The starting design is a nanobody modelled against the DUF427 domain-containing protein of Nonomuraea terrae. Every structure and binding effect described here comes from calculation and would need testing in the laboratory.

Target: MKAVAGETVVAEAANEAVVMMEGNVYFPPDSVVAGVLRDSATPYTCPWKGRAQYHDVLVGETVLNDGAWSYPDVNKSAAARVGRDFSGYVAFDGRQVRIEV

Starting nanobody: QVQLQESGGGLVQAGGSLRLSCAASGRTLSNFNVAWFRQTPGKEREFVAAILASKGTTLYADSVKGRLTISRGNAKNTVSLQMNVLKPDDTAVYYCAARDVSSRSLTSYWGQGTQVTVSS

The two are predicted to dock like this:
Amino acid sequence: MKAVAGETVVAEAANEAVVMMEGNVYFPPDSVVAGVLRDSATPYTCPWKGRAQYHDVLVGETVLNDGAWSYPDVNKSAAARVGRDFSGYVAFDGRQVRIEV
Amino acid sequence: QVQLQESGGGLVQAGGSLRLSCAASGRTLSNFNVAWFRQTPGKEREFVAAILASKGTTLYADSVKGRLTISRGNAKNTVSLQMNVLKPDDTAVYYCAARDVSSRSLTSYWGQGTQVTVSS
Repeated sequence: MKAVAGETVVAEAANEAVVMMEGNVYFPPDSVVAGVLRDSATPYTCPWKGRAQYHDVLVGETVLNDGAWSYPDVNKSAAARVGRDFSGYVAFDGRQVRIEV
Repeated sequence: QVQLQESGGGLVQAGGSLRLSCAASGRTLSNFNVAWFRQTPGKEREFVAAILASKGTTLYADSVKGRLTISRGNAKNTVSLQMNVLKPDDTAVYYCAARDVSSRSLTSYWGQGTQVTVSS
């Protein structure tokens, strides 16, 4: 799977390496290209996954504000529900970033 | 902390080759995702190539596919960009960026850049 912002691939992982949750594809952090993400100050806490970290996606002249997010410290119950710890996995906003299978 | 230094830039004729190197000090790059970006005056930095720590996956911008090759030099703690069949459009300052894949922060370290100039 690839996450593509404009014409730039920003993450690429094997299908079995991603986690699918609530219609979003979560990429392992080692699959994310260096230099394309910047932390955002946007606050959010998911009731079951825990505290989110939003990221801007940086592609050429374009900044995709809050185009990605991750859960740095996934709640223990969430990891148990999913069957794996997805702490630090990165999801992308489908309105701003395209997922290619 | 890691410090990155690019080298290998210079002046080259169109059709020629250069090999850029991104050397790290402070920490090994084996657990880092590394990417090359380039920037021309008046434009934003553009993605060129990346190498991921997991499985050594490589990614290339469409504009450079088939001409550029990114690789790791683990013994020298470097990442290299072999640049072949260079064109005047490849003229830019080239930067390497690196991110520790074990870190919870997705912020990258950046080098200072190396100038590549391709004359026609």

Numbering runs sequentially along each chain, with no antibody scheme. The nanobody lies across the target loop from P29 to G35. In CDR1, N33 hydrogen-bonds to that loop's backbone and A35 rests on target A34. CDR2 meets target D30, S31 and V33, while CDR3 reaches target P29, H55 and P72. Framework residues F37 and W110 cover target G35, and F47 lies against target T8 and V33.

Each mutant is built on the parent sequence, meaning the best design so far, and compared with it. Mutations always refer to the nanobody.

What happens when L59I, V101R and S108Y are made together? L59 in CDR2 touches target V9 and E12. In CDR3, V101 rests on target D30 and S108 hydrogen-bonds to the backbone of target G35.

Prediction: The modelled interface deteriorates sharply, and the mutant cannot be placed reliably. The larger arginine and tyrosine may crowd the target loop, but no single mutation can be blamed.

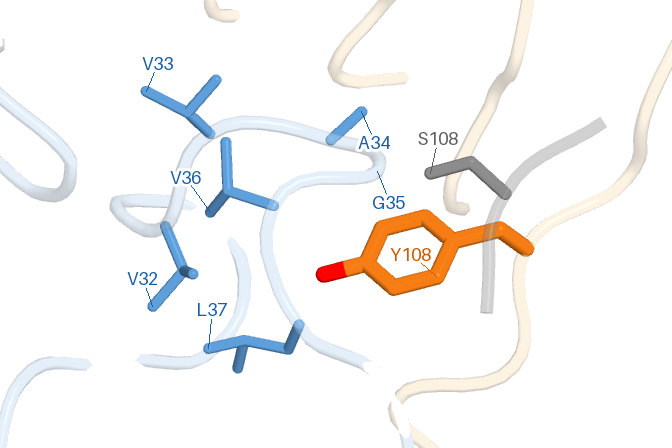
S108Y beside target residues V32 to L37, with the old side chain gray, the new one orange and the target blue. In every panel, a dashed line is a polar contact in that particular model; a bond that most other predictions lack is treated as absent in the text.

How does S54R fare? This CDR2 serine touches target D30 and hydrogen-bonds to it.

Prediction: Computed binding goes up, and S54R joins the parent sequence. The arginine still lies against target D30 and now forms a salt bridge with it, so pairing opposite charges probably explains the gain. Framework K43 also gains a salt bridge with target E61, while L59 loses touch with target E12.

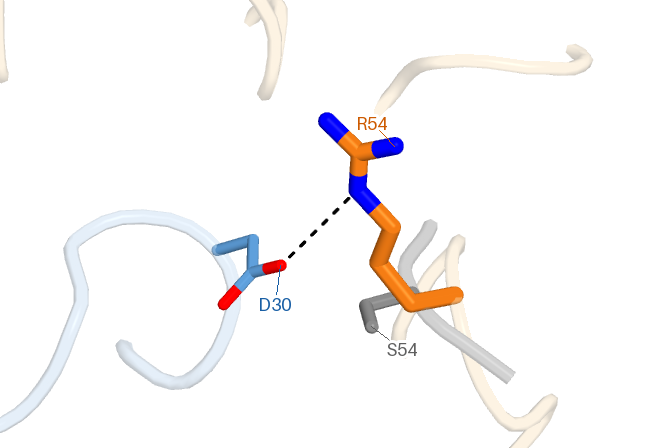
S54R beside target D30.

What does N33T do in CDR1? The asparagine hydrogen-bonds to the backbone of target D30 and V32.

Prediction: Predicted affinity is about the same, so N33 stays. Threonine keeps the bond to target V32, gives up the one to D30 and touches target A34. One small polar side chain seems able to stand in for another here.

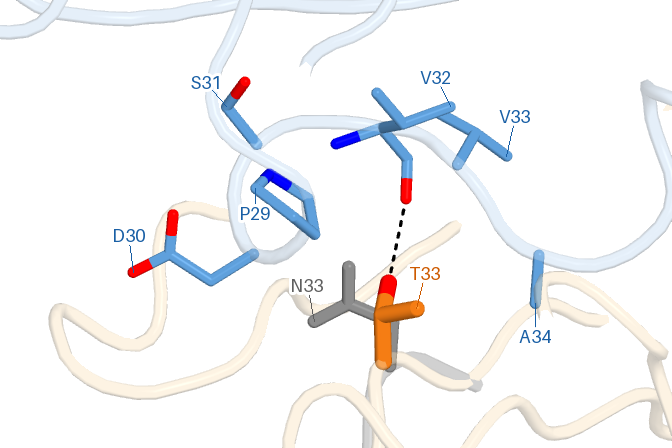
N33T along the target loop from P29 to A34.

What about L52Y, L59E and A98V together? L52 in CDR2 rests on target S31, L59 meets target V9, and A98 in CDR3 only grazes target A34.

Prediction: The calculation strongly disfavors this mutant. Y52 adds a hydrogen bond to the backbone of target S31, and V98 remains marginal, but E59 brings its negative charge close to target E12. Repulsion is a plausible cause, although the mutations are not separated.

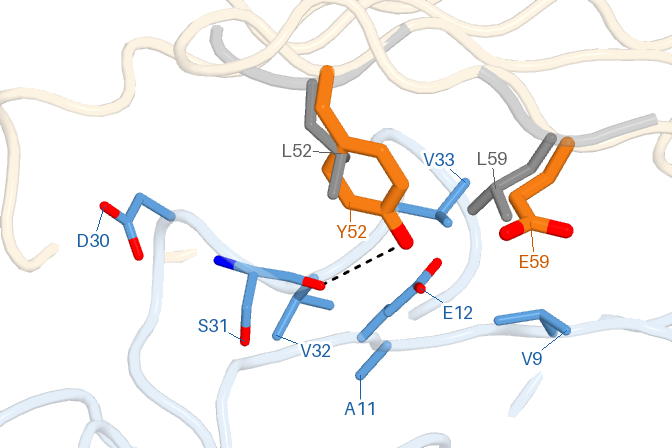
L52Y and L59E near target V9, E12, S31 and V33.

What is the effect of A35R? The CDR1 alanine sits against target A34.

Prediction: The mutant is predicted to bind far more weakly, with no dependable binding arrangement. The target loop comes close enough to touch a methyl group here, so a long, charged side chain probably has nowhere to go.

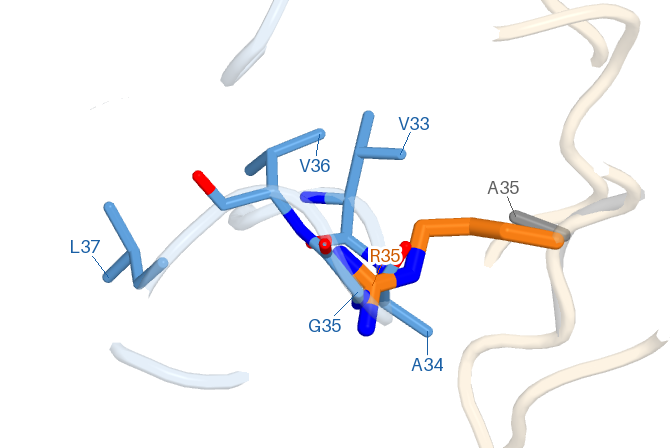
A35R laid onto the parent's pose, beside target V33 to L37.

How does L59Q compare? The leucine's contact is with target V9.

Prediction: Computed binding holds level, and the parent keeps L59. Glutamine preserves the contact with target V9 and adds a hydrogen bond to target E12. Such a bond may gain little because both partners could otherwise bond to water.

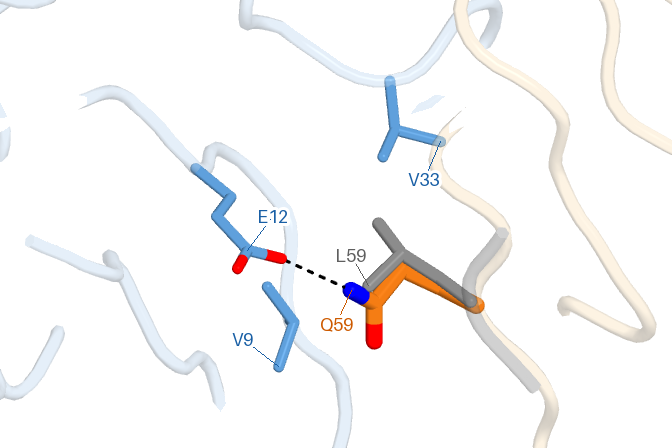
L59Q with target V9, E12 and V33.

What follows from R99F? This CDR3 arginine lies against target P29 and hydrogen-bonds to its backbone.

Prediction: Predicted affinity decreases steeply, and the calculation settles on no clear placement. A broad, rigid ring may be unable to fit against the loop where the flexible arginine can bend.

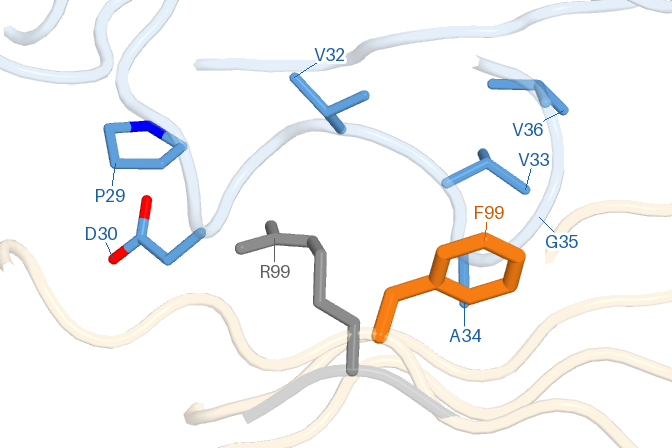
R99F laid onto the parent's pose, near target P29, D30 and V32 to V36.

Does T57V make a difference? The CDR2 threonine just brushes target E12.

Prediction: The modelled interface is neither better nor worse, and T57 remains. Valine makes no lasting contact with the target, which suggests that this position lies at the margin of the site.

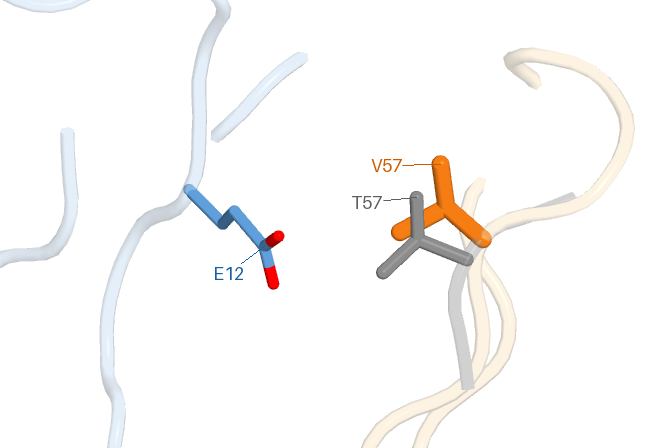
T57V and target E12.

What do N33K, A35Q and R104N do in combination? N33 bonds to the backbone of target D30 and V32, and A35 touches target A34. In the current parent, R104 of CDR3 forms salt bridges with target D73 and D85 and rests on target S87.

Prediction: Computed binding goes down a long way, leaving no trustworthy model of the complex. Crowding by glutamine at 35 would agree with the A35R result, but the other mutations may contribute.

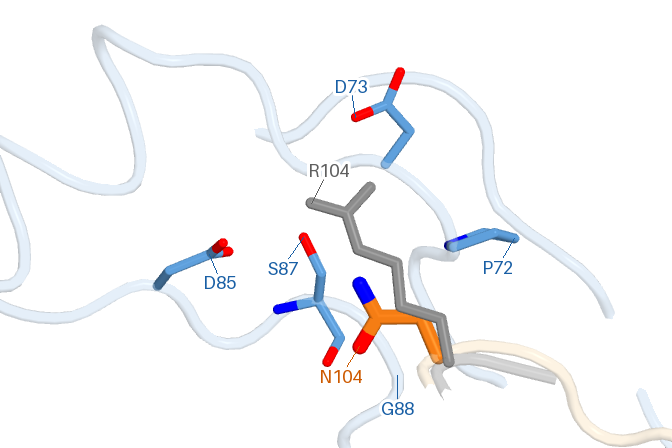
R104N laid onto the parent's pose, near target P72, D73, D85 and S87.

How do T57Y, A97L and S108T fare as a set? T57 grazes target E12, A97 in CDR3 lightly touches target A34 and G35, and S108 bonds to the backbone of target G35.

Prediction: The set is heavily disfavored by the calculation, and its placement is uncertain. Every mutation adds bulk, and those at 97 and 108 do so beside target G35. Crowding there is a reasonable but unproven explanation.

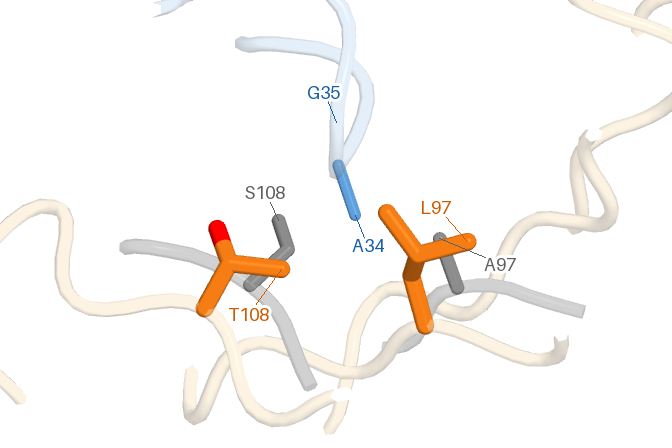
S108T and A97L beside target A34 and G35.

What comes of L52P, R54L and L106M? L52 touches target S31, R54 has its salt bridge with target D30, and L106 in CDR3 lies against target P29, H55 and V90.

Prediction: This mutant is predicted to bind more weakly. M106 contacts target L37, H55 and V90, and its backbone bonds to target D39. However, P52 only skims target D30, and L54 touches that aspartate without pairing with its charge. These CDR2 losses may outweigh whatever methionine offers.

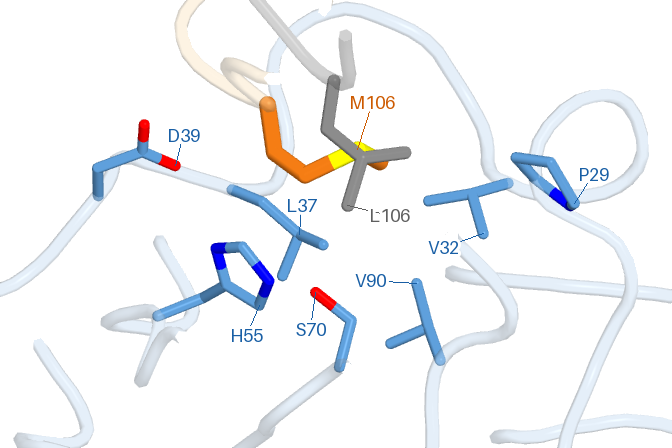
L106M among target P29, L37, D39, H55 and V90.

What does L52E do alone? The leucine rests on target S31.

Prediction: The modelled interface deteriorates badly. Glutamate makes only glancing contact with target D30 and S31, and R54 no longer lies closely against D30. An acid probably suits this spot poorly because it replaces nonpolar contact and sits near a negative charge on the target.

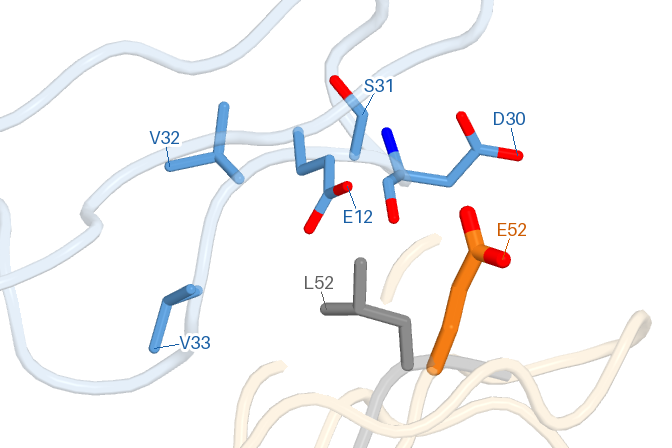
L52E near target E12 and D30 to V33.

What happens with G56N, V101T and R104S? G56 in CDR2 has no persistent target contact, V101 touches target D30, and R104 pairs with target D73 and D85.

Prediction: Predicted affinity increases, and all three mutations enter the parent sequence. N56 stays clear of the target, T101 keeps the contact with target D30, and S104 lightly touches target P72 and G88. Framework F37 gains contact with target A34 and V36, so the nanobody may sit better on the loop. No mutation can be credited alone, but the salt bridges of R104 appear dispensable.

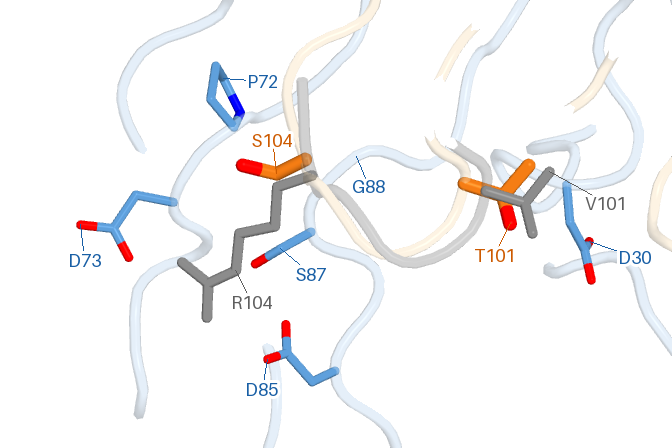
R104S and V101T with target D30, P72, D73, D85 and S87.

How does R99A fare? In this parent, the arginine hydrogen-bonds to the backbone of target P29 and V32.

Prediction: The modelled interface improves, and R99A is carried forward. Alanine rests on target A34, R54 gains contact with target S31, and N33 loses its bond to the backbone of target D30. A small side chain probably lets the loop nestle in, which seems to be worth more than the arginine's hydrogen bonds.

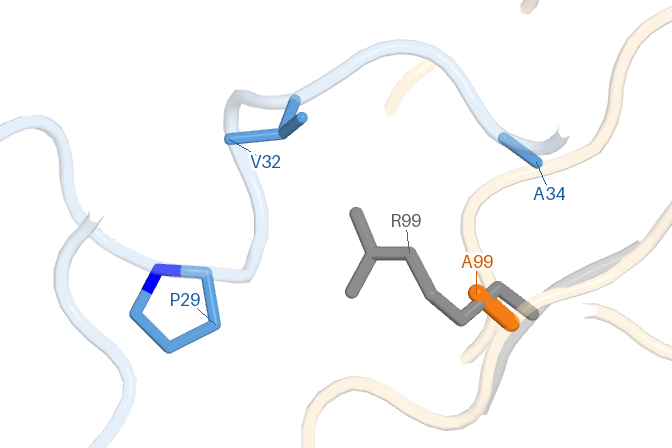
R99A with target P29, V32 and A34.

What about N33W, V34I and T101N? N33 now bonds to the backbone of target P29 and V32 and touches target D30. Nanobody V34 grazes target A34, and T101 lies against target P29 and D30.

Prediction: Computed binding goes down drastically, and no reliable arrangement emerges. Tryptophan at 33 is a likely suspect, since it puts a large ring where a small polar group meets the backbone, but its effect is not isolated.

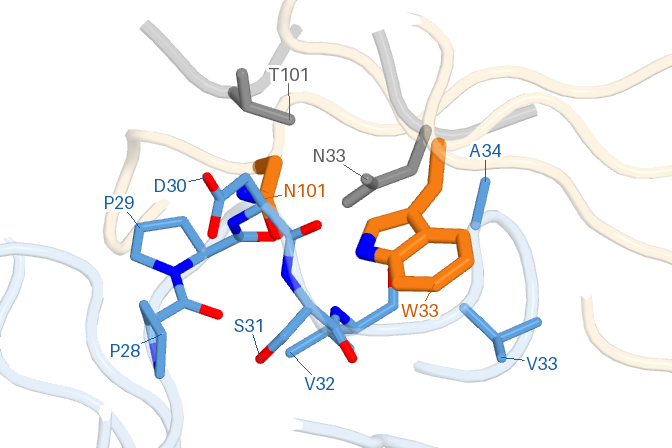
N33W and T101N laid onto the parent's pose, along target P28 to A34.

What is the effect of L59F? The leucine still touches target V9.

Prediction: The mutant is disfavored by the calculation. The ring reaches target V9, E12 and V33, while R54 loses contact with target P28. Since glutamine is tolerated here, the rigid ring may be nudging CDR2 out of position despite its wider contact.

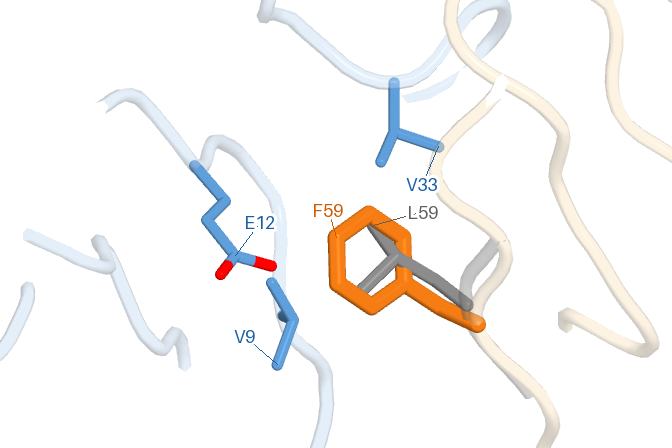
L59F with target V9, E12 and V33.

What does A35G do? The alanine's methyl group rests on target A34.

Prediction: Predicted affinity is essentially unchanged, and A35 is kept. Glycine scarcely reaches target A34, and L106 loses contact with target H55. Taken with A35R, this suggests that staying small matters more than the methyl contact itself.

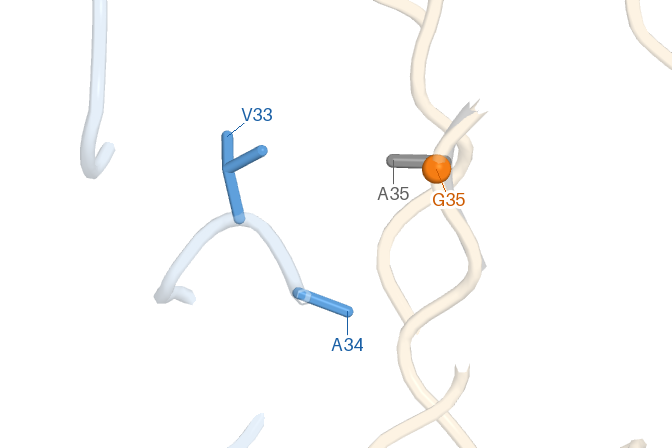
A35G beside target V33 and A34.

How does A99K compare? The alanine sits against target A34.

Prediction: The mutant is predicted to bind much more weakly. Lysine still touches target A34, and N33 regains its bond to the backbone of target D30. However, R54 loses its contacts with target P28 and S31 and its backbone bond to D30. A long side chain at 99 seems to push the loop away from CDR2, consistent with alanine doing better than arginine.

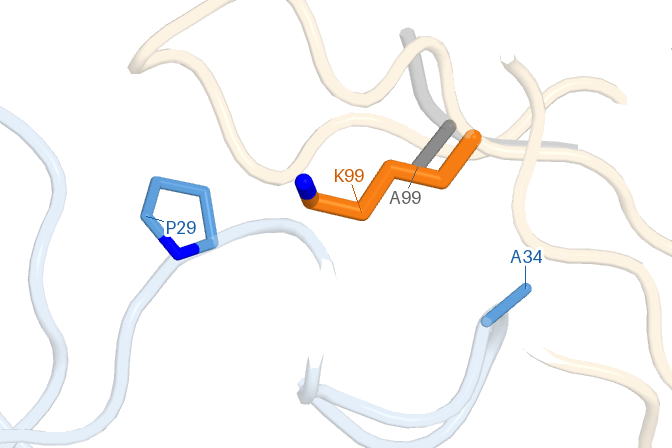
A99K near target P29 and A34.

The best design overall carries S54R, G56N, R99A, V101T and R104S. It is predicted to bind far more tightly than the starting nanobody, and its interface is modelled with confidence.

Final nanobody: QVQLQESGGGLVQAGGSLRLSCAASGRTLSNFNVAWFRQTPGKEREFVAAILARKNTTLYADSVKGRLTISRGNAKNTVSLQMNVLKPDDTAVYYCAAADTSSSSLTSYWGQGTQVTVSS

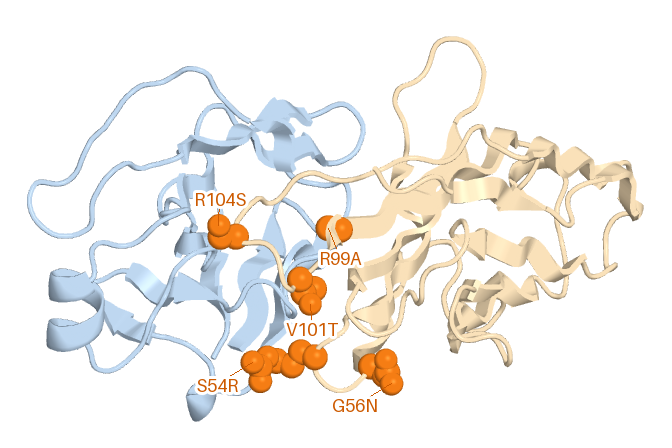
The whole final complex, with the target pale blue, the nanobody pale orange and the side chains that differ from the start as orange spheres.

The predictions favor a binder that fits closely around the target loop from P29 to G35. Facing target A34, they favor small side chains: alanine or glycine at 35 and alanine at 99. A small polar residue at 33, asparagine or threonine, bonds to the loop's backbone. Arginine at 54 pairs with target D30, and leucine at 52 covers target S31 and V33. At the edge, position 59 accepts leucine or glutamine against target V9.

In the final model, F37, F47, A50, A97 and W110 complete the nonpolar surface around target V33 to V36. S108 bonds to the backbone of target G35, and L106 rests on target H55 and V90. None of these positions is varied alone, so their preferences are less certain.

The calculations disfavor long or bulky side chains at 35 and 99, an acid at 52 and phenylalanine at 59. Mutant combinations also hint against bulk at 33, 97 and 108 and an acid near target E12. Extra contacts do not by themselves raise predicted affinity on this target, and a snug fit to the central loop appears to count for more.